Side-chain changes in a minibinder for an Elemovirus endonuclease

The target is an endonuclease from Elemovirus.

Target sequence: MAKYDRRLIKSKKITIDGINFSSRLEGTMYKLLKENNINFKYESESYTLSDSFIFNNNYHARLSSGKGDYINRGFKKVNDMSYKPDFVIRHNDYYAIIETKGLPTEPYNMRMKLFKAMLNRQNIKCDIYVPQTNLECVETIKLILERI

Starting binder sequence: SNLTPAEQEYKARIGREVIRSWLMVLADIKKDAYPAGRVAIDGFMRQLRRAPPMQVNEALRAMRGFLQRLDEAARRQ

Predicted complex (target, then binder):
């Protein structure tokens, strides 16, 4: 019963306007934004979540992969952490981001929490949409249209 | 509460945009659908084309089970 539903559609990646989307859902969101004349940019803005710094202590570890020698890797630059949402909406005074979400990963969840903290800390009004289905992508369009 | 004429037109405009958005999504999915999926999608597109703009949520509610199954299949790609 449930498995025959997988025969309703074929799996594919999608290319639109010369852009290779990493998922069909990203492509659907792109088309919806364009068709509804919402001003947006795709993968256009990166937000610094934490600045780089020099770690001023010993750090005895292998590489994060678990490979390499157990040596002191301290007293080195820790790179900044940044977040680049799939879509940035800037339509008149309305500011939002959209992240079309595949399977959640631990690094993604952490970045989203840090992004929310950044927005609150800087008192930035920015709505966040994380649709995971076509239904939620169309609902996202409706919600945006109600705000612009 | 009763809507003013301006509020009615605003809600109807949003409803038309939502219906158009769903018709576009369904048309795109249909291009890649197997024959049984194309028949089902055609049926729902016909329902959406008939739906009053002020009643878009009612039309979608009637089709919810299919739309959810379609989304589940798409997510496994």
């Amino acid at each position: 019963m449930a498995k025959y539903d997988r025969r309703l559609i074929k799996s594919k990646k999608i290319t639109i306007d010369g852009i290779n989307f990493s998922s069909r859902l990203e492509g659907t969101m792109y088309k919806l934004l364009k068709e509804n004349n919402i001003n947006f940019k795709y993968e256009s803005e990166s937000y610094t979540l934490s600045d780089s710094f020099i770690f001023n202590n010993n750090y005895h570890a292998r590489l994060s992969s678990g490979k390499g020698d157990y040596i002191n890797r301290g007293f080195k630059k820790v790179n900044d952490m940044s977040y680049k949402p799939d879509f940035v909406i800037r339509h008149n005074d309305y500011y939002a981001i959209i992240e079309t979400k595949g399977l959640p990963t631990e690094p993604y969840n952490m970045r989203m929490k840090l992004f929310k903290a950044m927005l609150n800390r800087q008192n930035i009004k920015c709505d966040i949409y994380v649709p995971q289905t076509n239904l939620e992508c169309v609902e996202t369009i409706k919600l945006i249209l109600e705000r612009i | 509460s009763n809507l003013t004429p301006a509020e009615q037109e605003y809600k109807a405009r949003i409803g038309r945009e939502v219906i158009r958005s769903w018709l576009m999504v369904l048309a795109d999915i249909k291009k890649d659908a197997y024959p049984a999926g194309r028949v089902a999608i055609d049926g729902f597109m016909r329902q959406l084309r008939r739906a009053p703009p002020m009643q878009v949520n009612e039309a979608l509610r009637a089709m919810r089970g299919f739309l959810q199954r379609l989304d589940e299949a798409a997510r496994r790609q």

Every structure and binding outcome here comes from computation, and none has been measured.

Problem: The first template, the design to beat, is the starting binder. Its Val18 rests against target Lys142, while its loop residue Tyr34 lies along target Arg7, Ile9 and Lys10 and pairs backbones with Leu8. After p.Val18Thr and p.Tyr34Ser, does predicted binding go down?

Solution: Yes, it goes down, and the template stays. No reliable binding arrangement emerges. Both changes remove nonpolar surface, a plausible cause, but their effects cannot be separated.

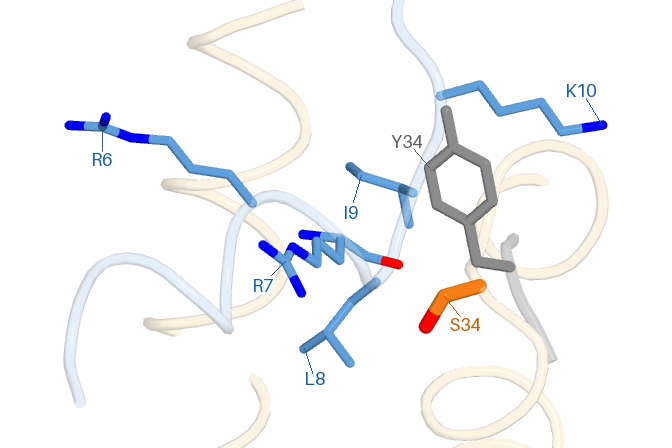
The p.Tyr34Ser change, overlaid on the template's pose near target Arg6 through Lys10, with the old side chain gray, the new one orange and target residues blue. In every panel, a dashed line is a polar contact in that particular model; the discussion ignores those that don't recur across predictions.

Problem: On the binder's third helix, Arg69 has no lasting target contact and Arg75 grazes target Gln132 and Thr133. What is the expected effect of p.Arg69Gly with p.Arg75Lys?

Solution: Essentially none is expected, so neither is kept. Lys75 grazes the same residues. Binder Tyr10 gains a hydrogen bond to the target backbone at Leu145, while Arg20 loses one at Glu35. Both changed positions seem peripheral.

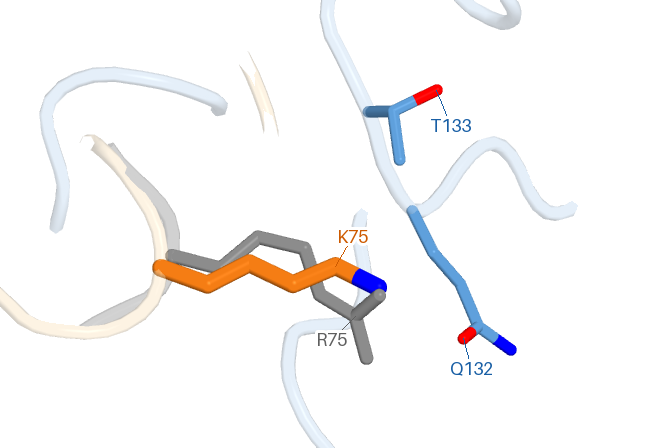
The p.Arg75Lys change beside target Gln132 and Thr133.

Problem: Binder Gly37, in the second helix, skims target Leu8. Binder Asp71, in the third, sits against target Thr133 and Asn134, hydrogen bonding to the Asn134 side chain and the backbone of Asn134 and Leu135. What's the verdict on p.Gly37Met with p.Asp71Lys?

Solution: Indifferent: predicted binding hardly moves, and the template stays. The binder shifts, and neither new residue holds a target contact. Binder Ile14 now meets target Glu146, so the new placement may offset the lost bonds.

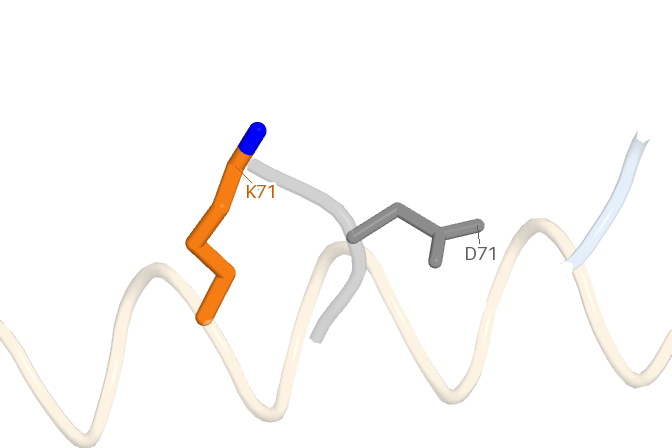
The p.Asp71Lys change, with the template overlaid on the new pose and no target residue near enough to draw.

Problem: Ser21, on the binder's first helix, hydrogen bonds to target Asn36. Ala74, on its third, brushes target Ile9, Arg24 and Asn134. With p.Ser21Asp and p.Ala74Tyr, does the binder become less sticky?

Solution: Yes, it is predicted to be less sticky, and both are dropped. The modelled complex is too uncertain to read. A partly buried charge at 21 or crowding at 74 could be responsible.

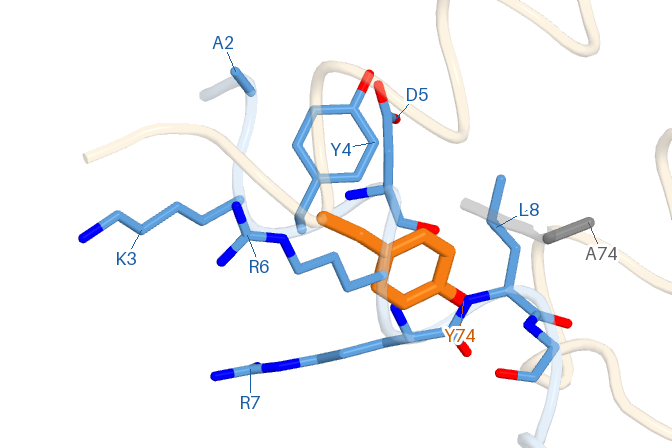
The p.Ala74Tyr change, overlaid on the template's pose near target Ala2 through Ile9.

Problem: Asp32, late in the binder's first helix, pairs backbones with target Lys10 and lies against Lys12, forming a salt bridge. After p.Asp32Trp, does predicted binding fall?

Solution: Yes, it falls, so Asp32 stays. The variant finds no convincing placement. Tryptophan probably suits this positively charged patch poorly, being bulky and unable to form a salt bridge.

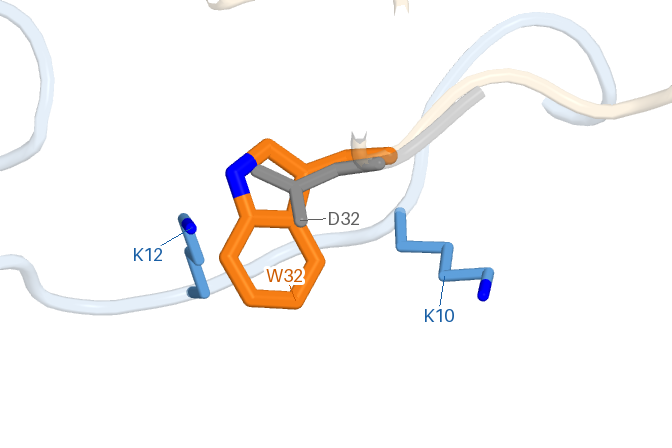
The p.Asp32Trp change, overlaid on the template's pose near target Lys10 and Lys12.

Problem: Binder Asp71 hydrogen bonds to target Asn134 and Leu135, where a helix begins. What effect is expected from p.Asp71Val?

Solution: It is expected to diminish binding and is set aside. No dependable pose is found. Valine cannot cap a helix with hydrogen bonds as aspartate can, though the earlier lysine variant suggests that this loss can sometimes be offset.

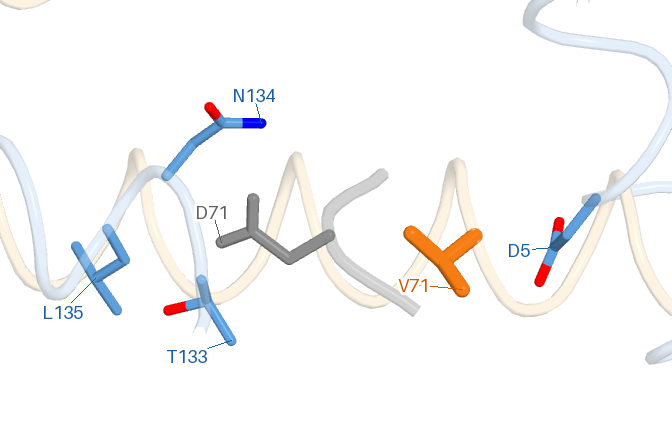
The p.Asp71Val change, overlaid on the template's pose near target Asp5, Thr133, Asn134 and Leu135.

Problem: Binder Ser21 offers its small hydroxyl group to target Asn36. What's the binding verdict on p.Ser21Phe?

Solution: Unfavorable: weaker predicted binding, so serine remains. The new contacts cannot be trusted. Both phenylalanine and the earlier aspartate appear in poorer variants, suggesting that this spot prefers something small, polar and uncharged.

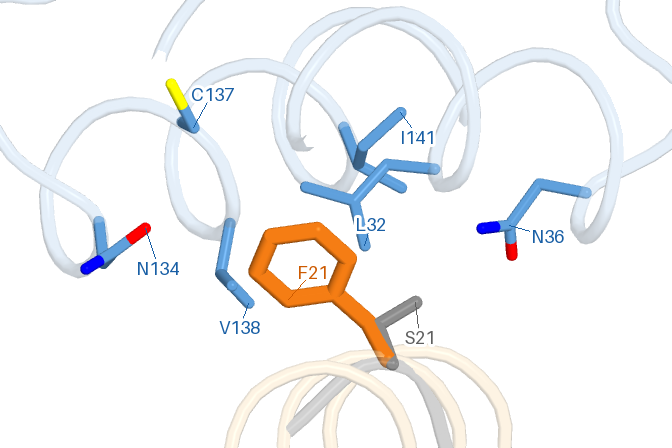
The p.Ser21Phe change, overlaid on the template's pose near target Leu32, Asn36, Asn134, Cys137, Val138 and Ile141.

Problem: Ala73, on the binder's third helix, only just reaches target Ile9. Does p.Ala73Gly make the binder less sticky?

Solution: No, it is predicted to be about equally sticky, and the template stands. Gly73 has no lasting contact, but binder Ala74 settles against target Ile9. Binder Tyr10 gains a hydrogen bond to the target's Leu145 backbone, and binder Asp28 loses its packing against target Lys31. These small trades apparently cancel.

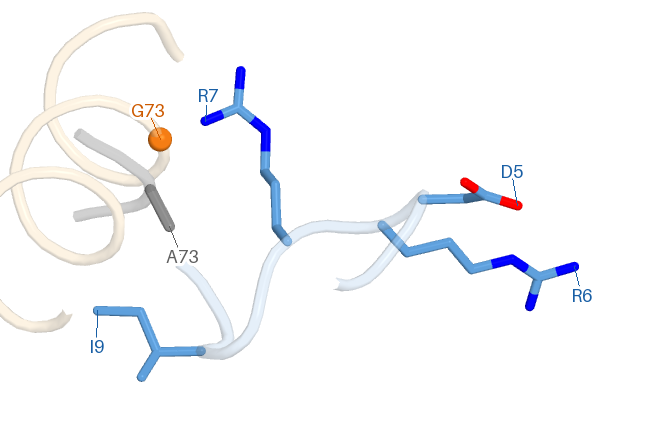
The p.Ala73Gly change near target Asp5, Arg6, Arg7 and Ile9.

Problem: Tyr10, early in the binder's first helix, hydrogen bonds to the backbone of target Glu146. After p.Tyr10Arg, does predicted binding go down?

Solution: No, it goes up, and this variant becomes the template. Arg10 hydrogen bonds to the backbone of target Leu145, Glu146 and Ile148, and binder Ile14 gains contact with Glu146. A target helix ends here, and its exposed carbonyl oxygens likely suit arginine's positive, hydrogen-donating tip.

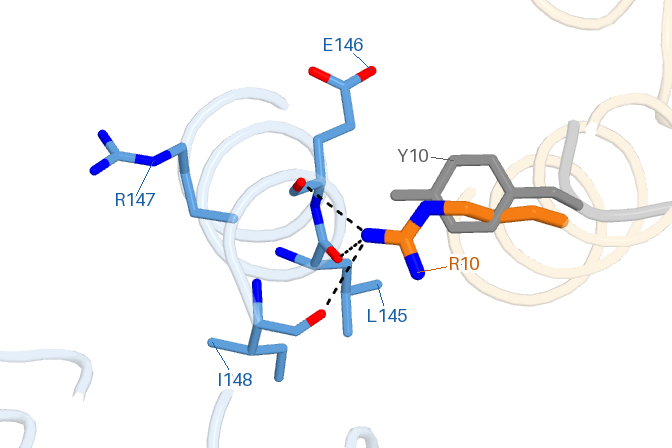
The p.Tyr10Arg change beside target Leu145, Glu146, Arg147 and Ile148.

Problem: In this template, binder Asp71 touches target Thr133 and hydrogen bonds to the backbone of Asn134 and Leu135. What should we expect from p.Asp71Pro?

Solution: Binding is expected to weaken, so the change is dropped. Pro71 holds no target contact, binder Trp22 loses target Asn134, and binder Gln77 loses target Ser11. Besides removing hydrogen bonds, proline may distort the third helix.

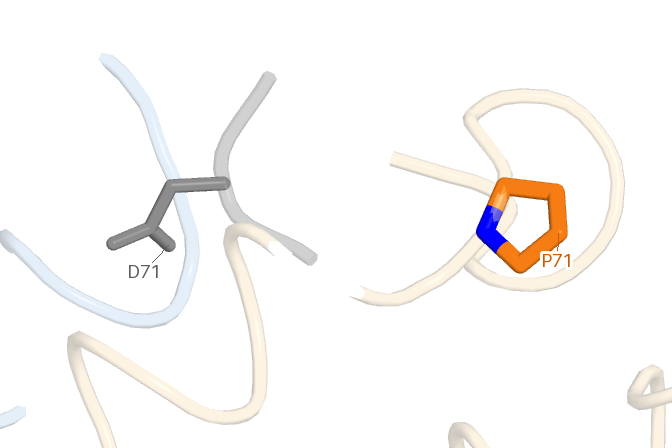
The p.Asp71Pro change, with the template overlaid on the new pose and no target residue near enough to draw.

Problem: Binder Asp32 now forms its salt bridge with target Arg24. What's the verdict on p.Asp32Glu?

Solution: Indifferent: no real change in predicted binding, and aspartate stays. Glu32 makes the same bridge. Taken with the tryptophan round, this suggests that negative charge matters more than exact reach.

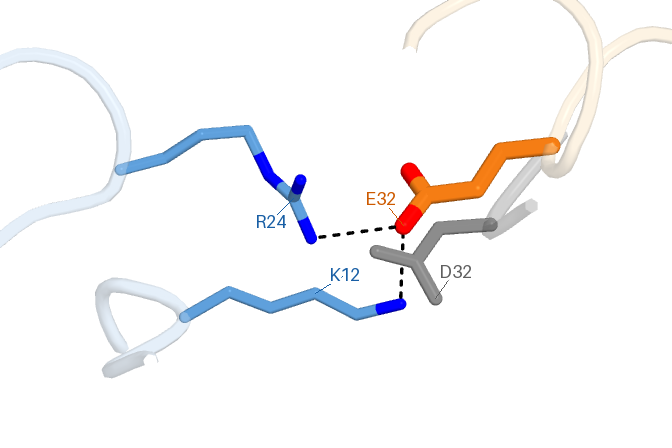
The p.Asp32Glu change beside target Lys12 and Arg24.

Problem: Glu17, on the binder's first helix, leans on target Leu145. The binder's terminal Gln77 lies against target Ile9 and Ser11 and hydrogen bonds to their backbone. With p.Glu17Lys and p.Gln77Ser, is the binder less sticky?

Solution: No, it is predicted to be far stickier, and both changes enter the template. Lys17 still leans on Leu145, Ser77 merely grazes target Arg7 and Lys10, and binder Tyr34 loses its packing against Arg7. These contacts don't explain the gain. Lysine might suit nearby target acids such as Glu146, but neither change is tested alone.

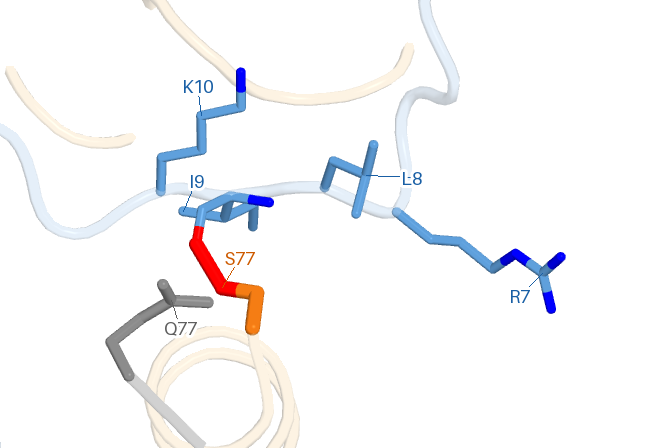
The p.Gln77Ser change near target Arg7 through Lys10, with the template overlaid on the new pose.

Problem: Ile14, on the binder's first helix, covers target Leu145 and Glu146. After p.Ile14Met, does predicted binding drop?

Solution: No, it stays level, and isoleucine remains. Met14 covers target Lys142 and Leu145, binder Val25 reaches target Thr28, and binder Asp28 bridges to target Arg24. Perhaps offsetting this, binder Arg10 loses its bonds to Leu145 and Glu146, and binder Lys31 approaches the target's like-charged Lys31.

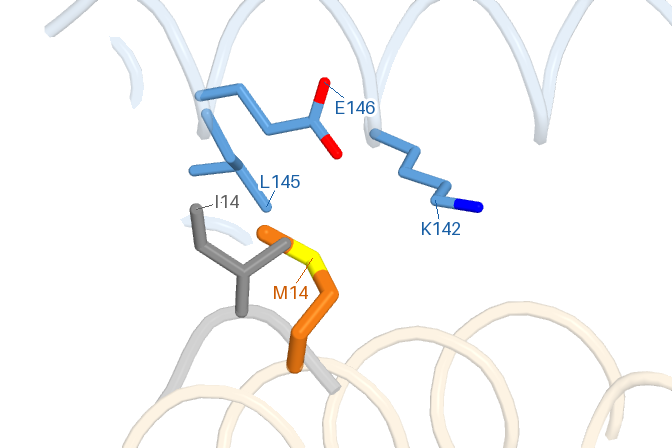
The p.Ile14Met change beside target Lys142, Leu145 and Glu146.

Problem: Pro35 opens the binder's second helix without any lasting target contact, and Arg64, on its third, brushes target Leu135. What is the expected effect of p.Pro35Ala with p.Arg64Val?

Solution: Binding is expected to diminish sharply, and neither is kept. Neither new residue engages the target, and the binder shifts. Its Ser21 gains target Val138, but its Met24 leaves target Lys31 and Leu32, and its Asp32 loses the bridge to target Arg24. Either change might act indirectly by altering how the helices sit.

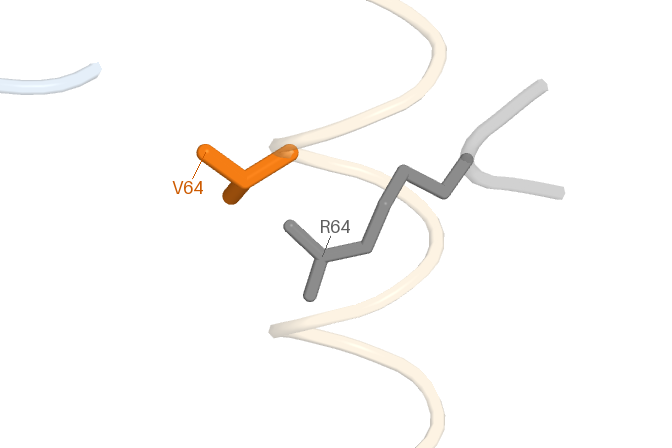
The p.Arg64Val change, with the template overlaid on the new pose and no target residue near enough to draw.

Problem: Arg20, on the binder's first helix, lies against target Glu35 in a salt bridge. What's the binding verdict on p.Arg20His?

Solution: Indifferent: predicted binding is similar, so arginine stays. His20 touches and hydrogen bonds to Glu35, apparently an adequate substitute. Binder Tyr34 also regains target Arg7 and its backbone pairing with Leu8.

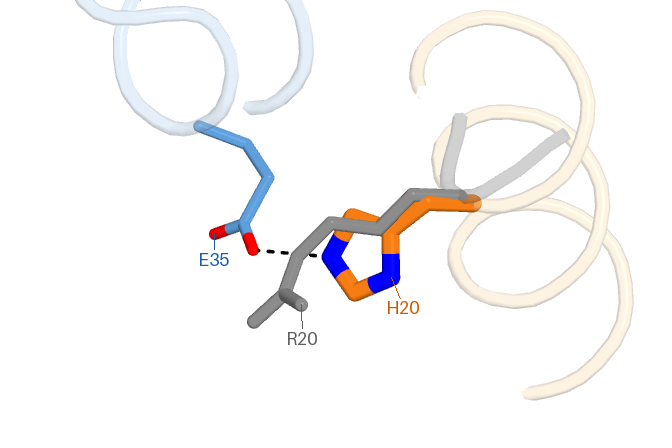
The p.Arg20His change beside target Glu35.

Problem: Val18, on the binder's first helix, rests against target Lys142. Does p.Val18Leu leave the binder less sticky?

Solution: No, it is modelled as about equally sticky, and valine stays. Leu18 meets the same lysine, and binder Tyr34 picks up target Arg7. Either nonpolar residue seems able to cover the lysine's hydrocarbon stem.

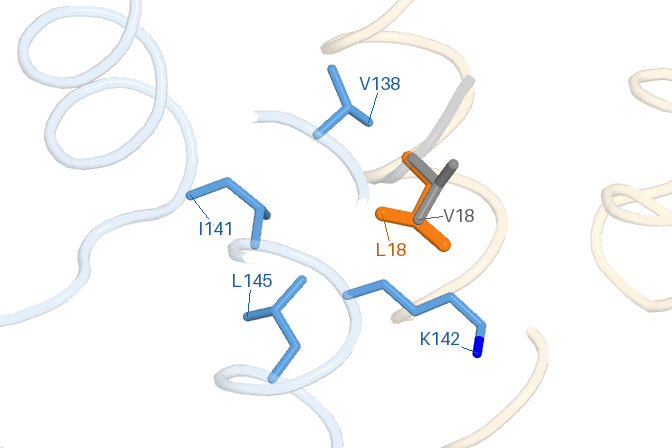
The p.Val18Leu change near target Val138, Ile141, Lys142 and Leu145.

Problem: Asp28, on the binder's first helix, forms a salt bridge with target Lys31, while binder Asp71 touches target Thr133. After p.Asp28Phe and p.Asp71Gln, does predicted binding go down?

Solution: Yes, it goes down, and both are discarded. In a shifted pose, Phe28 meets target Ile14 and Lys31, and Gln71 meets target Leu135. Binder Met24 loses target Lys31 and Leu32, and binder Asp32 loses target Arg24. The new packing probably fails to repay the lost contacts and charge pairs, though neither change can be singled out.

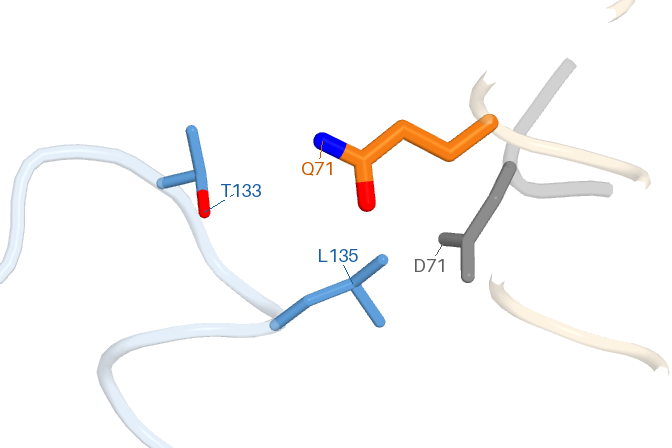
The p.Asp71Gln change near target Thr133 and Leu135, with the template overlaid on the new pose.

Problem: Trp22, on the binder's first helix, presses against target Leu135 and Val138. What effect is expected from p.Trp22Met?

Solution: It is expected to enhance binding, and it joins the template. Met22 only grazes Val138, but the binder repositions, bringing its Ser21 and Val25 onto target Val138 and its Val56 onto target Lys142. The bulky ring may have been holding these surfaces apart.

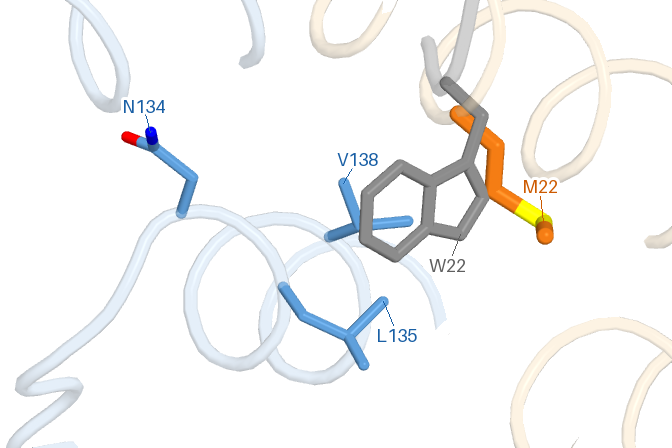
The p.Trp22Met change near target Asn134, Leu135 and Val138.

Problem: Leu60, on the binder's third helix, contacts target Glu139 and Lys142. What's the verdict on p.Leu60Phe?

Solution: Indifferent: no real predicted change, so leucine stays. Phe60 additionally reaches target Leu135 and Val138. However, binder Val25 loses Val138, binder Asn57 loses its hydrogen bond to Lys142, and binder Arg64 loses its salt bridge with Glu139. The ring seems to gain at its neighbors' expense.

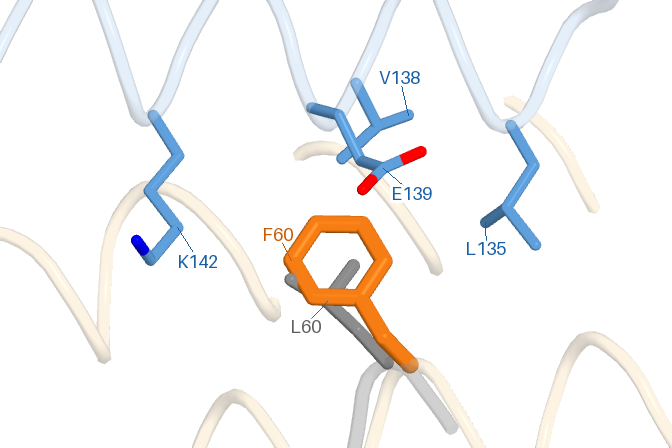
The p.Leu60Phe change near target Leu135, Val138, Glu139 and Lys142.

The best design of the series carries p.Tyr10Arg, p.Glu17Lys, p.Trp22Met and p.Gln77Ser. It ranks far above the start in predicted binding, and its interface is modelled with confidence.

Final binder sequence: SNLTPAEQERKARIGRKVIRSMLMVLADIKKDAYPAGRVAIDGFMRQLRRAPPMQVNEALRAMRGFLQRLDEAARRS

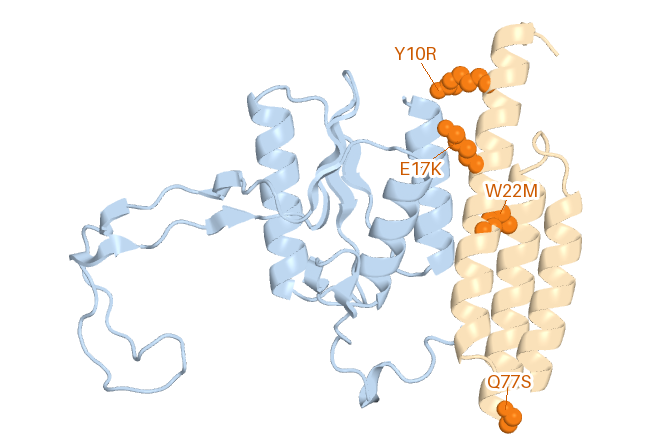
The whole final complex, with the target pale blue, the binder pale orange and side chains that differ from the start as orange spheres.

The predictions favor a binder whose first helix lays nonpolar side chains across the target's helices. Binder Ile14 and Val18 cover target Leu145, Glu146 and Lys142, while binder Met24 and Val25 cover the area around target Leu32 and Val138. Methionine at 14 and leucine at 18 are tolerated without gain. In the middle, the predictions prefer a small serine at 21, facing target Asn36, and methionine over tryptophan at 22. The binder's third helix adds Val56, Asn57, Leu60, Met63 and Arg64 along target Leu135, Glu139 and Lys142.

Around that core, they favor matched polar partners: arginine at binder position 10 for the target backbone at Leu145 and Glu146, a hydrogen bond donor at 20 for target Glu35, and acids at 28 and 32 for target Lys31 and Arg24. Binder Lys17 and Ser77 are supported only as a pair.

The predictions argue against large aromatics at binder positions 21 and 32, and against valine or proline at 71, where aspartate is the safest choice. They also disfavor the paired changes at 18 and 34, at 21 and 74, at 28 and 71, and especially at 35 and 64, which shows that residues with little direct contact are not always free to vary.